# Minibinder design against a DUF86 domain-containing protein

The target was a DUF86 domain-containing protein from an Acidobacteriota bacterium.

Target sequence: MMVDTRIFAKRLGALEDYLQRLRSLGEASEADYLADPTIHDLAARYLHLAMEATIDIANHWISDARLRTPDTYRDSFTSLEEAGELEPDLARRLREWAGFRNVLVHDYLTIDHEIAYRAIRDDLDVLDAFRLWALGKLDPDEA

Starting binder: MSEERKELLRYIEEQREELERKLREVGDPYEIERFRFKMLILEKIARSEEIEEAREIVKEMVADMREDVERILRRAREQ

Here is the predicted structure of the unmutated complex.
Amino acid sequence: MMVDTRIFAKRLGALEDYLQRLRSLGEASEADYLADPTIHDLAARYLHLAMEATIDIANHWISDARLRTPDTYRDSFTSLEEAGELEPDLARRLREWAGFRNVLVHDYLTIDHEIAYRAIRDDLDVLDAFRLWALGKLDPDEA
Amino acid sequence: MSEERKELLRYIEEQREELERKLREVGDPYEIERFRFKMLILEKIARSEEIEEAREIVKEMVADMREDVERILRRAREQ
Repeated sequence: MMVDTRIFAKRLGALEDYLQRLRSLGEASEADYLADPTIHDLAARYLHLAMEATIDIANHWISDARLRTPDTYRDSFTSLEEAGELEPDLARRLREWAGFRNVLVHDYLTIDHEIAYRAIRDDLDVLDAFRLWALGKLDPDEA
Repeated sequence: MSEERKELLRYIEEQREELERKLREVGDPYEIERFRFKMLILEKIARSEEIEEAREIVKEMVADMREDVERILRRAREQ
């Protein structure tokens, strides 16, 4: 049984909220997205929140399952991969996604909104796969 | 499965039907999908947690989801 299942479930629900917001914002054409600060600024915020929730969920499971303590956000996904929790390709894509998050955090005022738009259009499936993995952790027995 | 667990799963299904019906009045498929996913979370909790803890988590999360649905409906009616 998972420690603090309430917190894990709320984080997973929040991740879903952010993903659906991003999908909704990504329905705009690239031209409309780039031209409208209310769209692209909000999308940048939800990208940060989605990755934060992803990292928090990963670290929650790492702590609950007593896996190797990661040194960095990217290392969280390596720790999950080493434990056999994530397929190698998914873990690699999650580390790449975490790298994008670092750009958003450091350069908030200089965010490349074309790259953000492409991430929303092309790369949210990596977070979809992660959320399904996380949903599976709520099952009574994975063995 | 215990009778208490069956009752909790019925409660979750009743809430899902009510909330989904309300969300369909708005017609935003992204809102519907995120609430459907949250209902899957509740179902897993109801099946896996100790029954008293499961009840508490489900009750809290349904209350949050209901408040959110009501907020969404109010915005749609004000538009």

All structures and binding outcomes here are predictions from modelled complexes, not measurements.

## The end of helix 2 and the adjoining loop

Round 1 made the binder changes Lys44Arg, Glu49Gln and Met61Leu. Lys44 had lain against target Leu135 and Leu138 and formed a salt bridge with Asp139. Glu49 had touched target Met1 and hydrogen-bonded to Thr5, while Met61 had rested on target Ala9. The set was predicted to be neutral, so the starting design remained the reference, the best design so far. Arg44 kept the lysine's contacts, Gln49 kept Thr5 but not Met1, and Leu61 shifted to target Lys10. Binder Glu56 lost its salt bridge to target Arg6. Gains and losses may have cancelled.

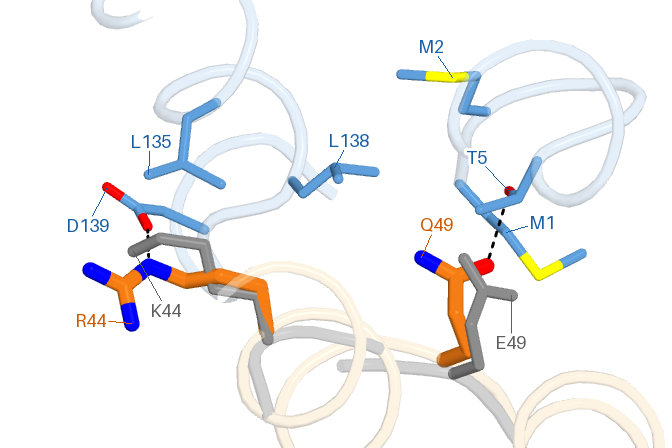
Lys44Arg and Glu49Gln near target Met1, Thr5, Leu135, Leu138 and Asp139, with old side chains gray, new ones orange and target residues blue. Only one of the repeated predictions is pictured each time, with dashes for its possible hydrogen bonds; only those that persist from model to model count as bonds in the text.

Round 2 tried Ser48Asp. The serine had hydrogen-bonded to the backbone of target Leu138 and sat against Pro140. The variant ranked far lower and could not be placed reliably on the target. Aspartate cannot donate a hydrogen bond as a hydroxyl does, and its charge may have clashed with nearby target Asp139.

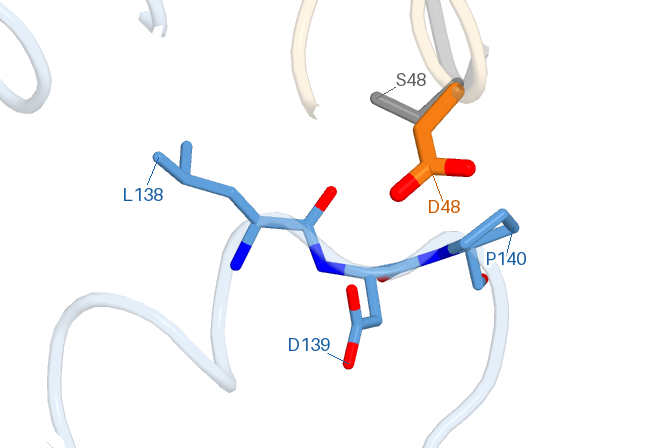
Ser48Asp overlaid on the reference pose, beside target Leu138, Asp139 and Pro140.

Round 3 made Glu49Gln alone, at the loop position touching target Met1 and Thr5. Predicted affinity was higher, and this became the reference. Gln49 preserved the Thr5 hydrogen bond, while binder Glu60 stopped packing against target Arg6. A neutral amide may suit this uncharged partner better than a carboxylate does. The result also suggested that the other changes in round 1 had offset a benefit.

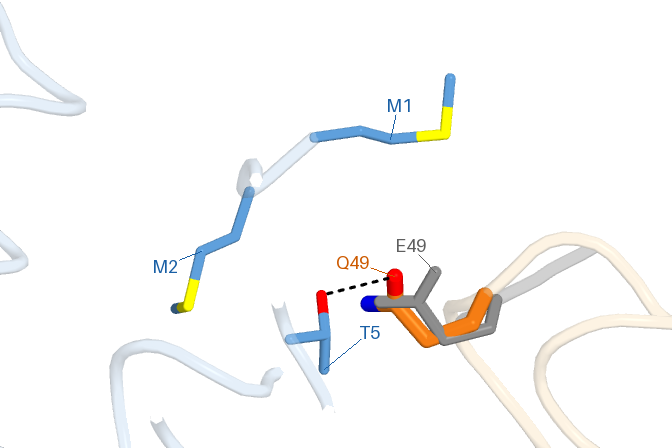
Glu49Gln beside target Met1, Met2 and Thr5.

## The middle of helix 2 and its neighbours

Round 4 combined Phe37Lys, Lys38Glu, Ile41Leu and Lys44Met. Phe37 had nestled among target Leu12, Glu16, Arg131 and Leu135, and Ile41 against Ala9 and Leu12. The binder's Lys38 and Lys44 had paired with target Asp17 and Asp139, respectively. The result was a large predicted loss, with no dependable binding pose. Putting charge into a hydrophobic patch and removing the lysine salt bridges could each have contributed.

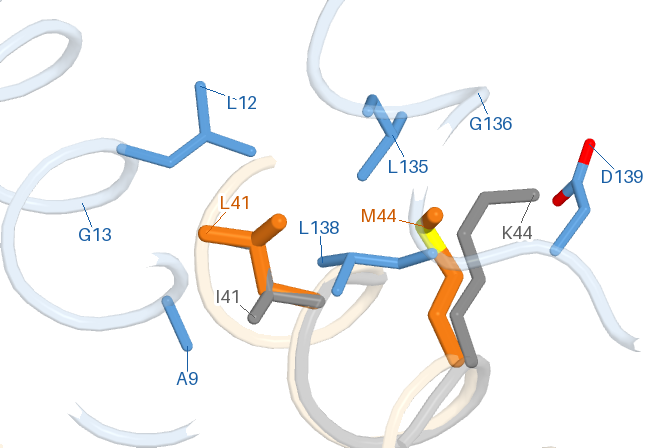
Lys44Met and Ile41Leu overlaid on the reference pose, near target Ala9, Leu12, Leu135, Leu138 and Asp139.

Round 5 made only Phe37Leu, replacing the ring that lay between target Leu12, Glu16, Arg131 and Leu135. This was predicted to be strongly deleterious, and the binder's placement became uncertain. Hydrophobicity alone was apparently insufficient, perhaps because leucine cannot cover the same surface as a broad, flat ring.

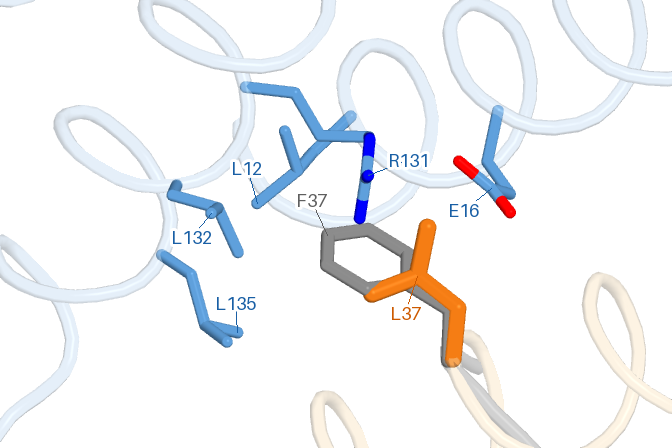
Phe37Leu overlaid on the reference pose, among target Leu12, Glu16, Arg131 and Leu135.

Round 6 introduced Ile32Leu, Glu33Ala, Ile45Val and Met61Phe. Ile32 had made no lasting target contact, Glu33 had grazed target Glu16 and Gln20, and Ile45 and Met61 had rested on target Thr5 and Ala9, respectively. The variant ranked higher and became the reference. Ala33 settled against Gln20, and Phe61 reached both Ala9 and Lys10, although binder Glu60 gave up its packing on Lys10. Val45 only brushed Thr5, and Leu32 stayed clear. Broader packing at 61 or removal of an acid near Glu16 may have helped, but neither was tested alone.

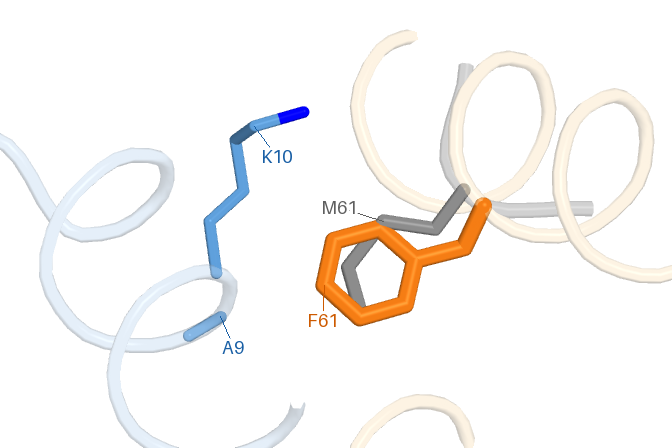
Met61Phe beside target Ala9 and Lys10.

## The start of helix 2 and the face of helix 3

Round 7 tested Tyr30Gln. The tyrosine had stretched across target Gln20, Arg23, Ser24 and Glu27, hydrogen-bonding to the last. Predicted affinity was much lower. Gln30 retained the hydrogen bond but lost the packing. Binder Ala33 also left Gln20, while Arg34 gained contact with target Glu16. The ring's coverage therefore seemed to supply something the hydrogen bond alone could not.

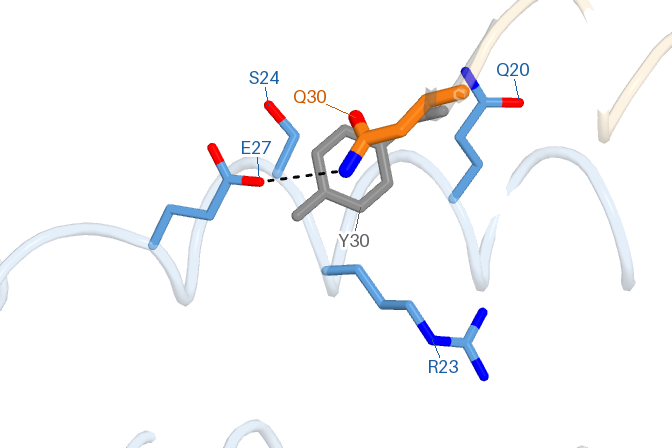
Tyr30Gln beside target Gln20, Arg23, Ser24 and Glu27.

Round 8 combined Tyr30Phe, Arg34Gln and Phe37His. Tyr30 and Phe37 had occupied their patches around target Glu27 and Leu12. Arg34 had touched target Gln20 and formed a salt bridge with Asp17, despite lying near the like-charged Arg21. The design ranked far lower, without a trustworthy pose. Losing the hydroxyl, losing the salt bridge or making ring 37 more polar could each have been responsible.

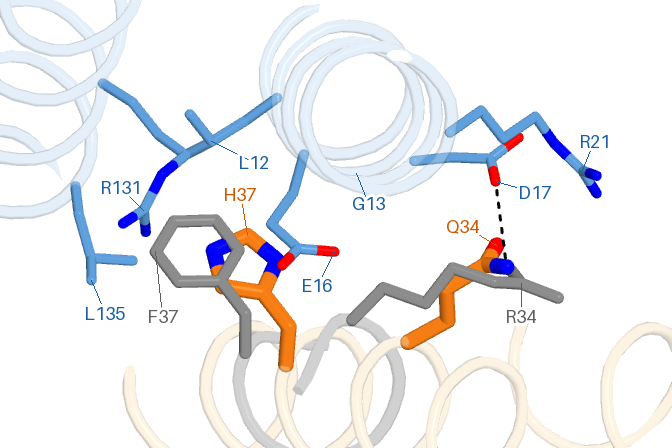
Phe37His and Arg34Gln near target Leu12, Glu16, Asp17, Arg21, Arg131 and Leu135.

Round 9 made Ile57Thr, at a helix 3 position that had leaned on target Thr5 and Arg6. A large predicted loss followed. Thr57 made only a glancing contact with Arg6, suggesting that it was too small and polar to replace isoleucine's packing.

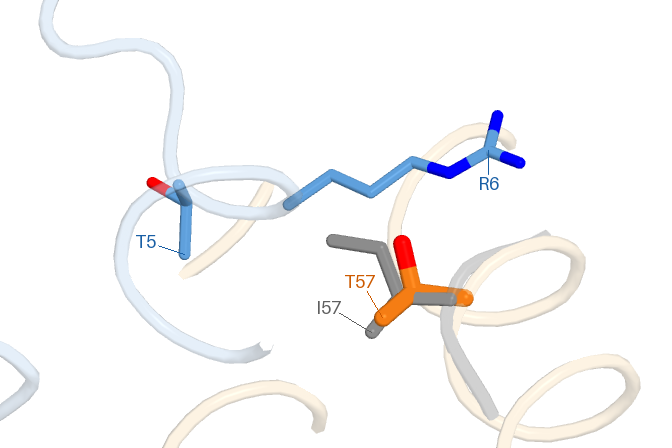
Ile57Thr beside target Thr5 and Arg6.

Round 10 brought together Tyr30Glu, Lys44His, Gln49Glu and Glu60Asp. Tyr30 and Gln49 had hydrogen-bonded to target Glu27 and Thr5, respectively. Lys44 had paired with target Asp139, and Glu60 with Arg6 and Lys10. The combination was predicted to be highly deleterious and yielded no reliable complex. It replaced a ring with an acid near Glu27, probably weakened the Asp139 pairing and reversed round 3, though these effects could not be separated.

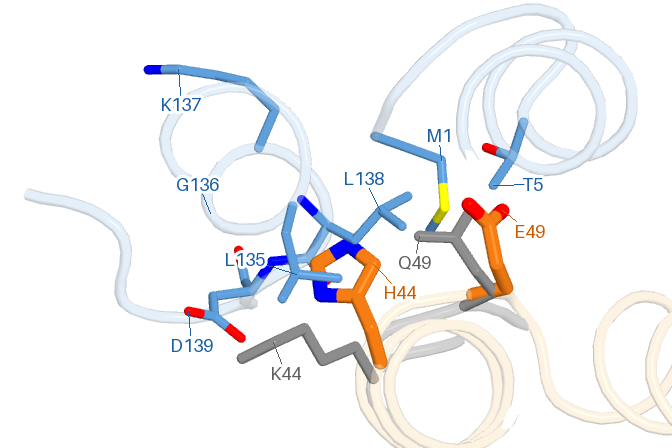
Lys44His and Gln49Glu overlaid on the reference pose, near target Met1, Thr5, Leu135, Leu138 and Asp139.

## Helix 3, the rim and the outer surface

Round 11 changed helix 3 with Glu53Lys, Lys59Glu and Arg74Glu. Glu53 had skimmed target Thr5 and Arg6, and the others had no consistent target contact. The set was predicted to be beneficial and was adopted as the reference. Lys53 only grazed Thr5, and the new glutamates stayed off the interface, so the contacts did not explain the gain.

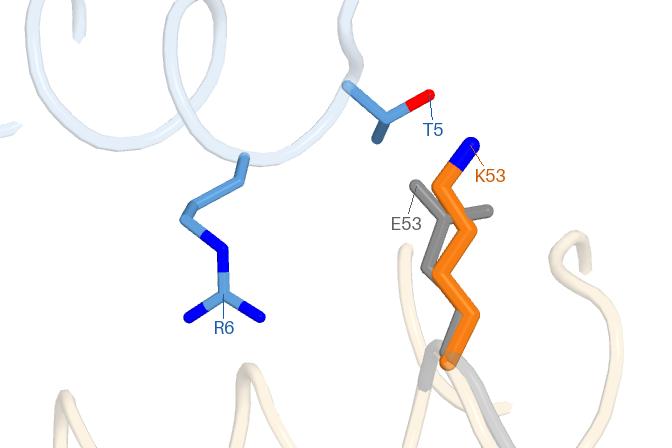
Glu53Lys near target Thr5 and Arg6.

Round 12 isolated Glu60Asp, shortening the acid that bridged target Arg6 and Lys10. Predicted affinity was essentially unchanged, and the reference kept Glu60. Asp60 maintained both salt bridges, and binder Asp64 gained one with Lys10. These flexible target side chains could apparently accommodate either length, making this change an unlikely sole cause of round 10's loss.

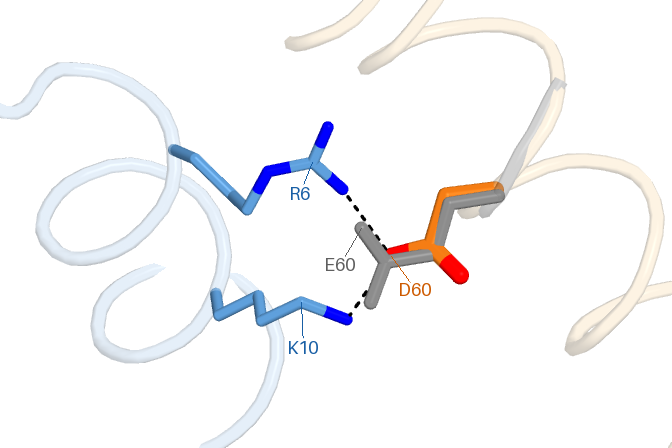
Glu60Asp beside target Arg6 and Lys10.

Round 13 tried Tyr30Lys, Glu56Pro and Glu60Leu. Tyr30 had covered the target from Gln20 to Glu27. Both glutamates had paired with target Arg6, and Glu60 also with Lys10. The variant ranked much lower, and its pose was unresolved. Plausible causes included the missing ring, the missing acids and a proline disturbing helix 3.

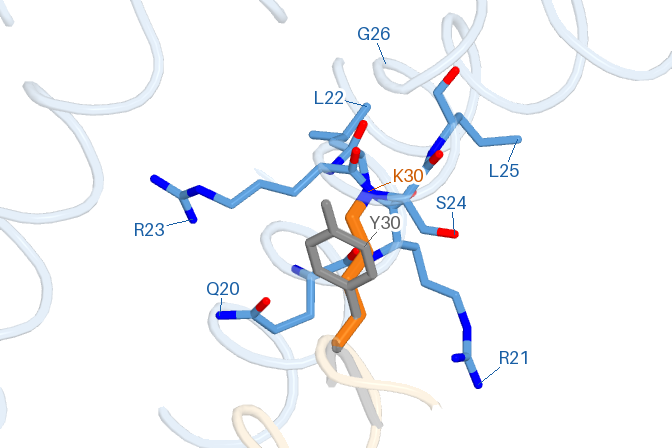
Tyr30Lys overlaid on the reference pose, near target Gln20, Arg23 and Ser24.

Round 14 combined Tyr30Gln, Lys53Asn and Ile57Tyr. Tyr30 had lain on the patch around target Arg23, Lys53 had brushed target Thr5, and Ile57 had packed against Thr5 and Arg6. The predicted loss was large, with no convincing placement. Tyr30Gln had already been costly alone, so little could be inferred about the other changes.

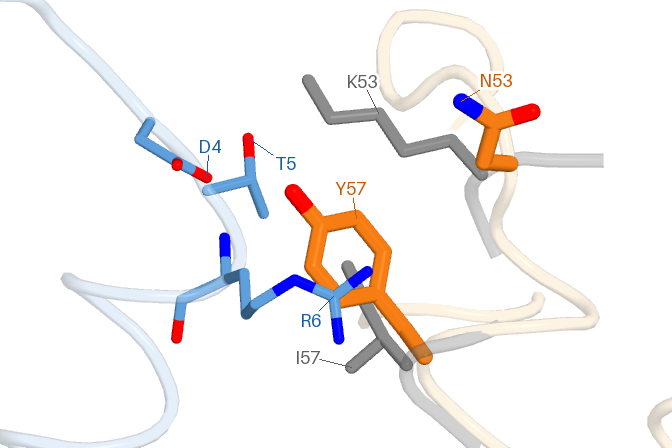
Ile57Tyr and Lys53Asn overlaid on the reference pose, near target Asp4, Thr5 and Arg6.

Round 15 made Arg24Glu in binder helix 1, where the arginine had no persistent target contact. This gave a predicted gain and a new reference. Glu24 also stayed away from the target, so direct contacts offered no explanation. An effect on overall charge or on the binder's fold was possible.

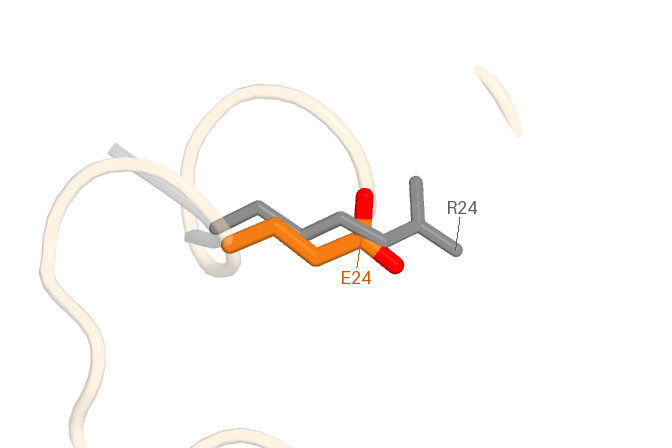
Arg24Glu, with no target residue close enough to be drawn.

Round 16 tested Arg34Lys, Phe37Tyr, Leu40Arg and Gln49Tyr. Arg34 had paired with target Asp17, Phe37 had sat between target Leu12 and Leu135, Leu40 had touched Leu135, and Gln49 had contacted target Met1 and Thr5. Predicted affinity was far lower, and no pose could be trusted. Adding a hydroxyl and a charge around the target's leucines may have disrupted packing, but no change was isolated.

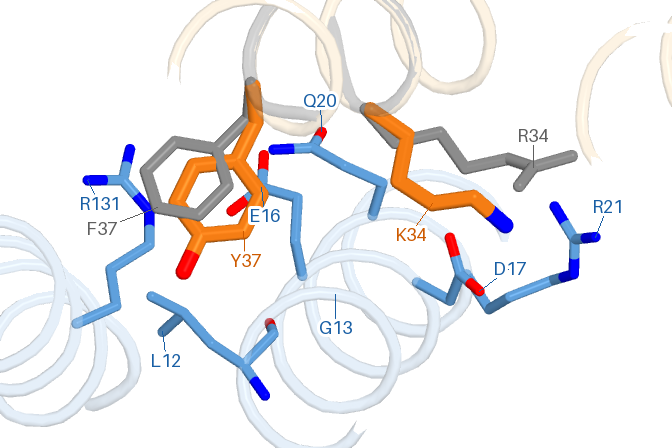
Phe37Tyr and Arg34Lys overlaid on the reference pose, near target Leu12, Glu16, Asp17, Gln20 and Arg131.

## The whole interface

The best design came from round 15 and carried the changes of rounds 3, 6, 11 and 15. It ranked far higher than the start, with a confidently modelled interface.

Final binder: MSEERKELLRYIEEQREELERKLEEVGDPYELARFRFKMLILEKVARSQEIEKAREIVEEFVADMREDVERILERAREQ

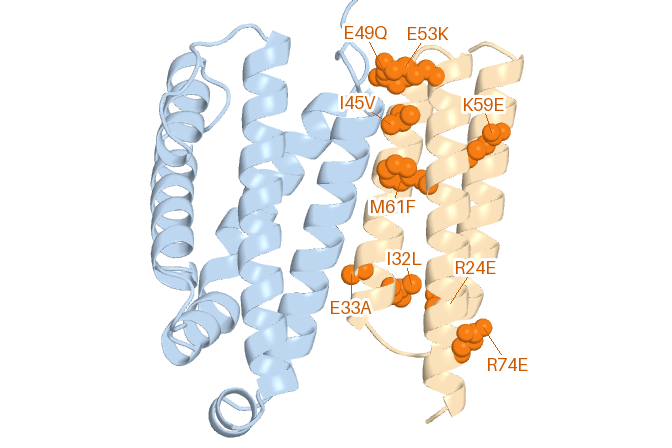
The final complex, with the target pale blue, the binder pale orange and side chains that differ from the start as orange spheres.

The predictions favored broad aromatic packing from binder helix 2, with Tyr30 across target Gln20 to Glu27 and Phe37 beside target Leu12 and Leu135. They also favored hydrophobic Ile57 against target Thr5 and Arg6, small hydroxyl-bearing Ser48 at the target's Leu138 backbone, and neutral Gln49 at Thr5. Binder Ala33, Leu40, Ile41 and Phe61 added packing, although their individual value was not established.

Complementary charges surrounded these contacts in the best model. Binder Arg34 and Lys38 faced target Asp17, Lys44 faced Asp139, and Glu31 faced Arg21. At binder position 60, either acid served target Arg6 and Lys10.

The predictions argued most clearly against giving up the rings at binder positions 30 and 37, placing a smaller polar residue at 57, or putting an acid at 48. Some charge changes away from the interface were favored, for reasons the contacts did not reveal.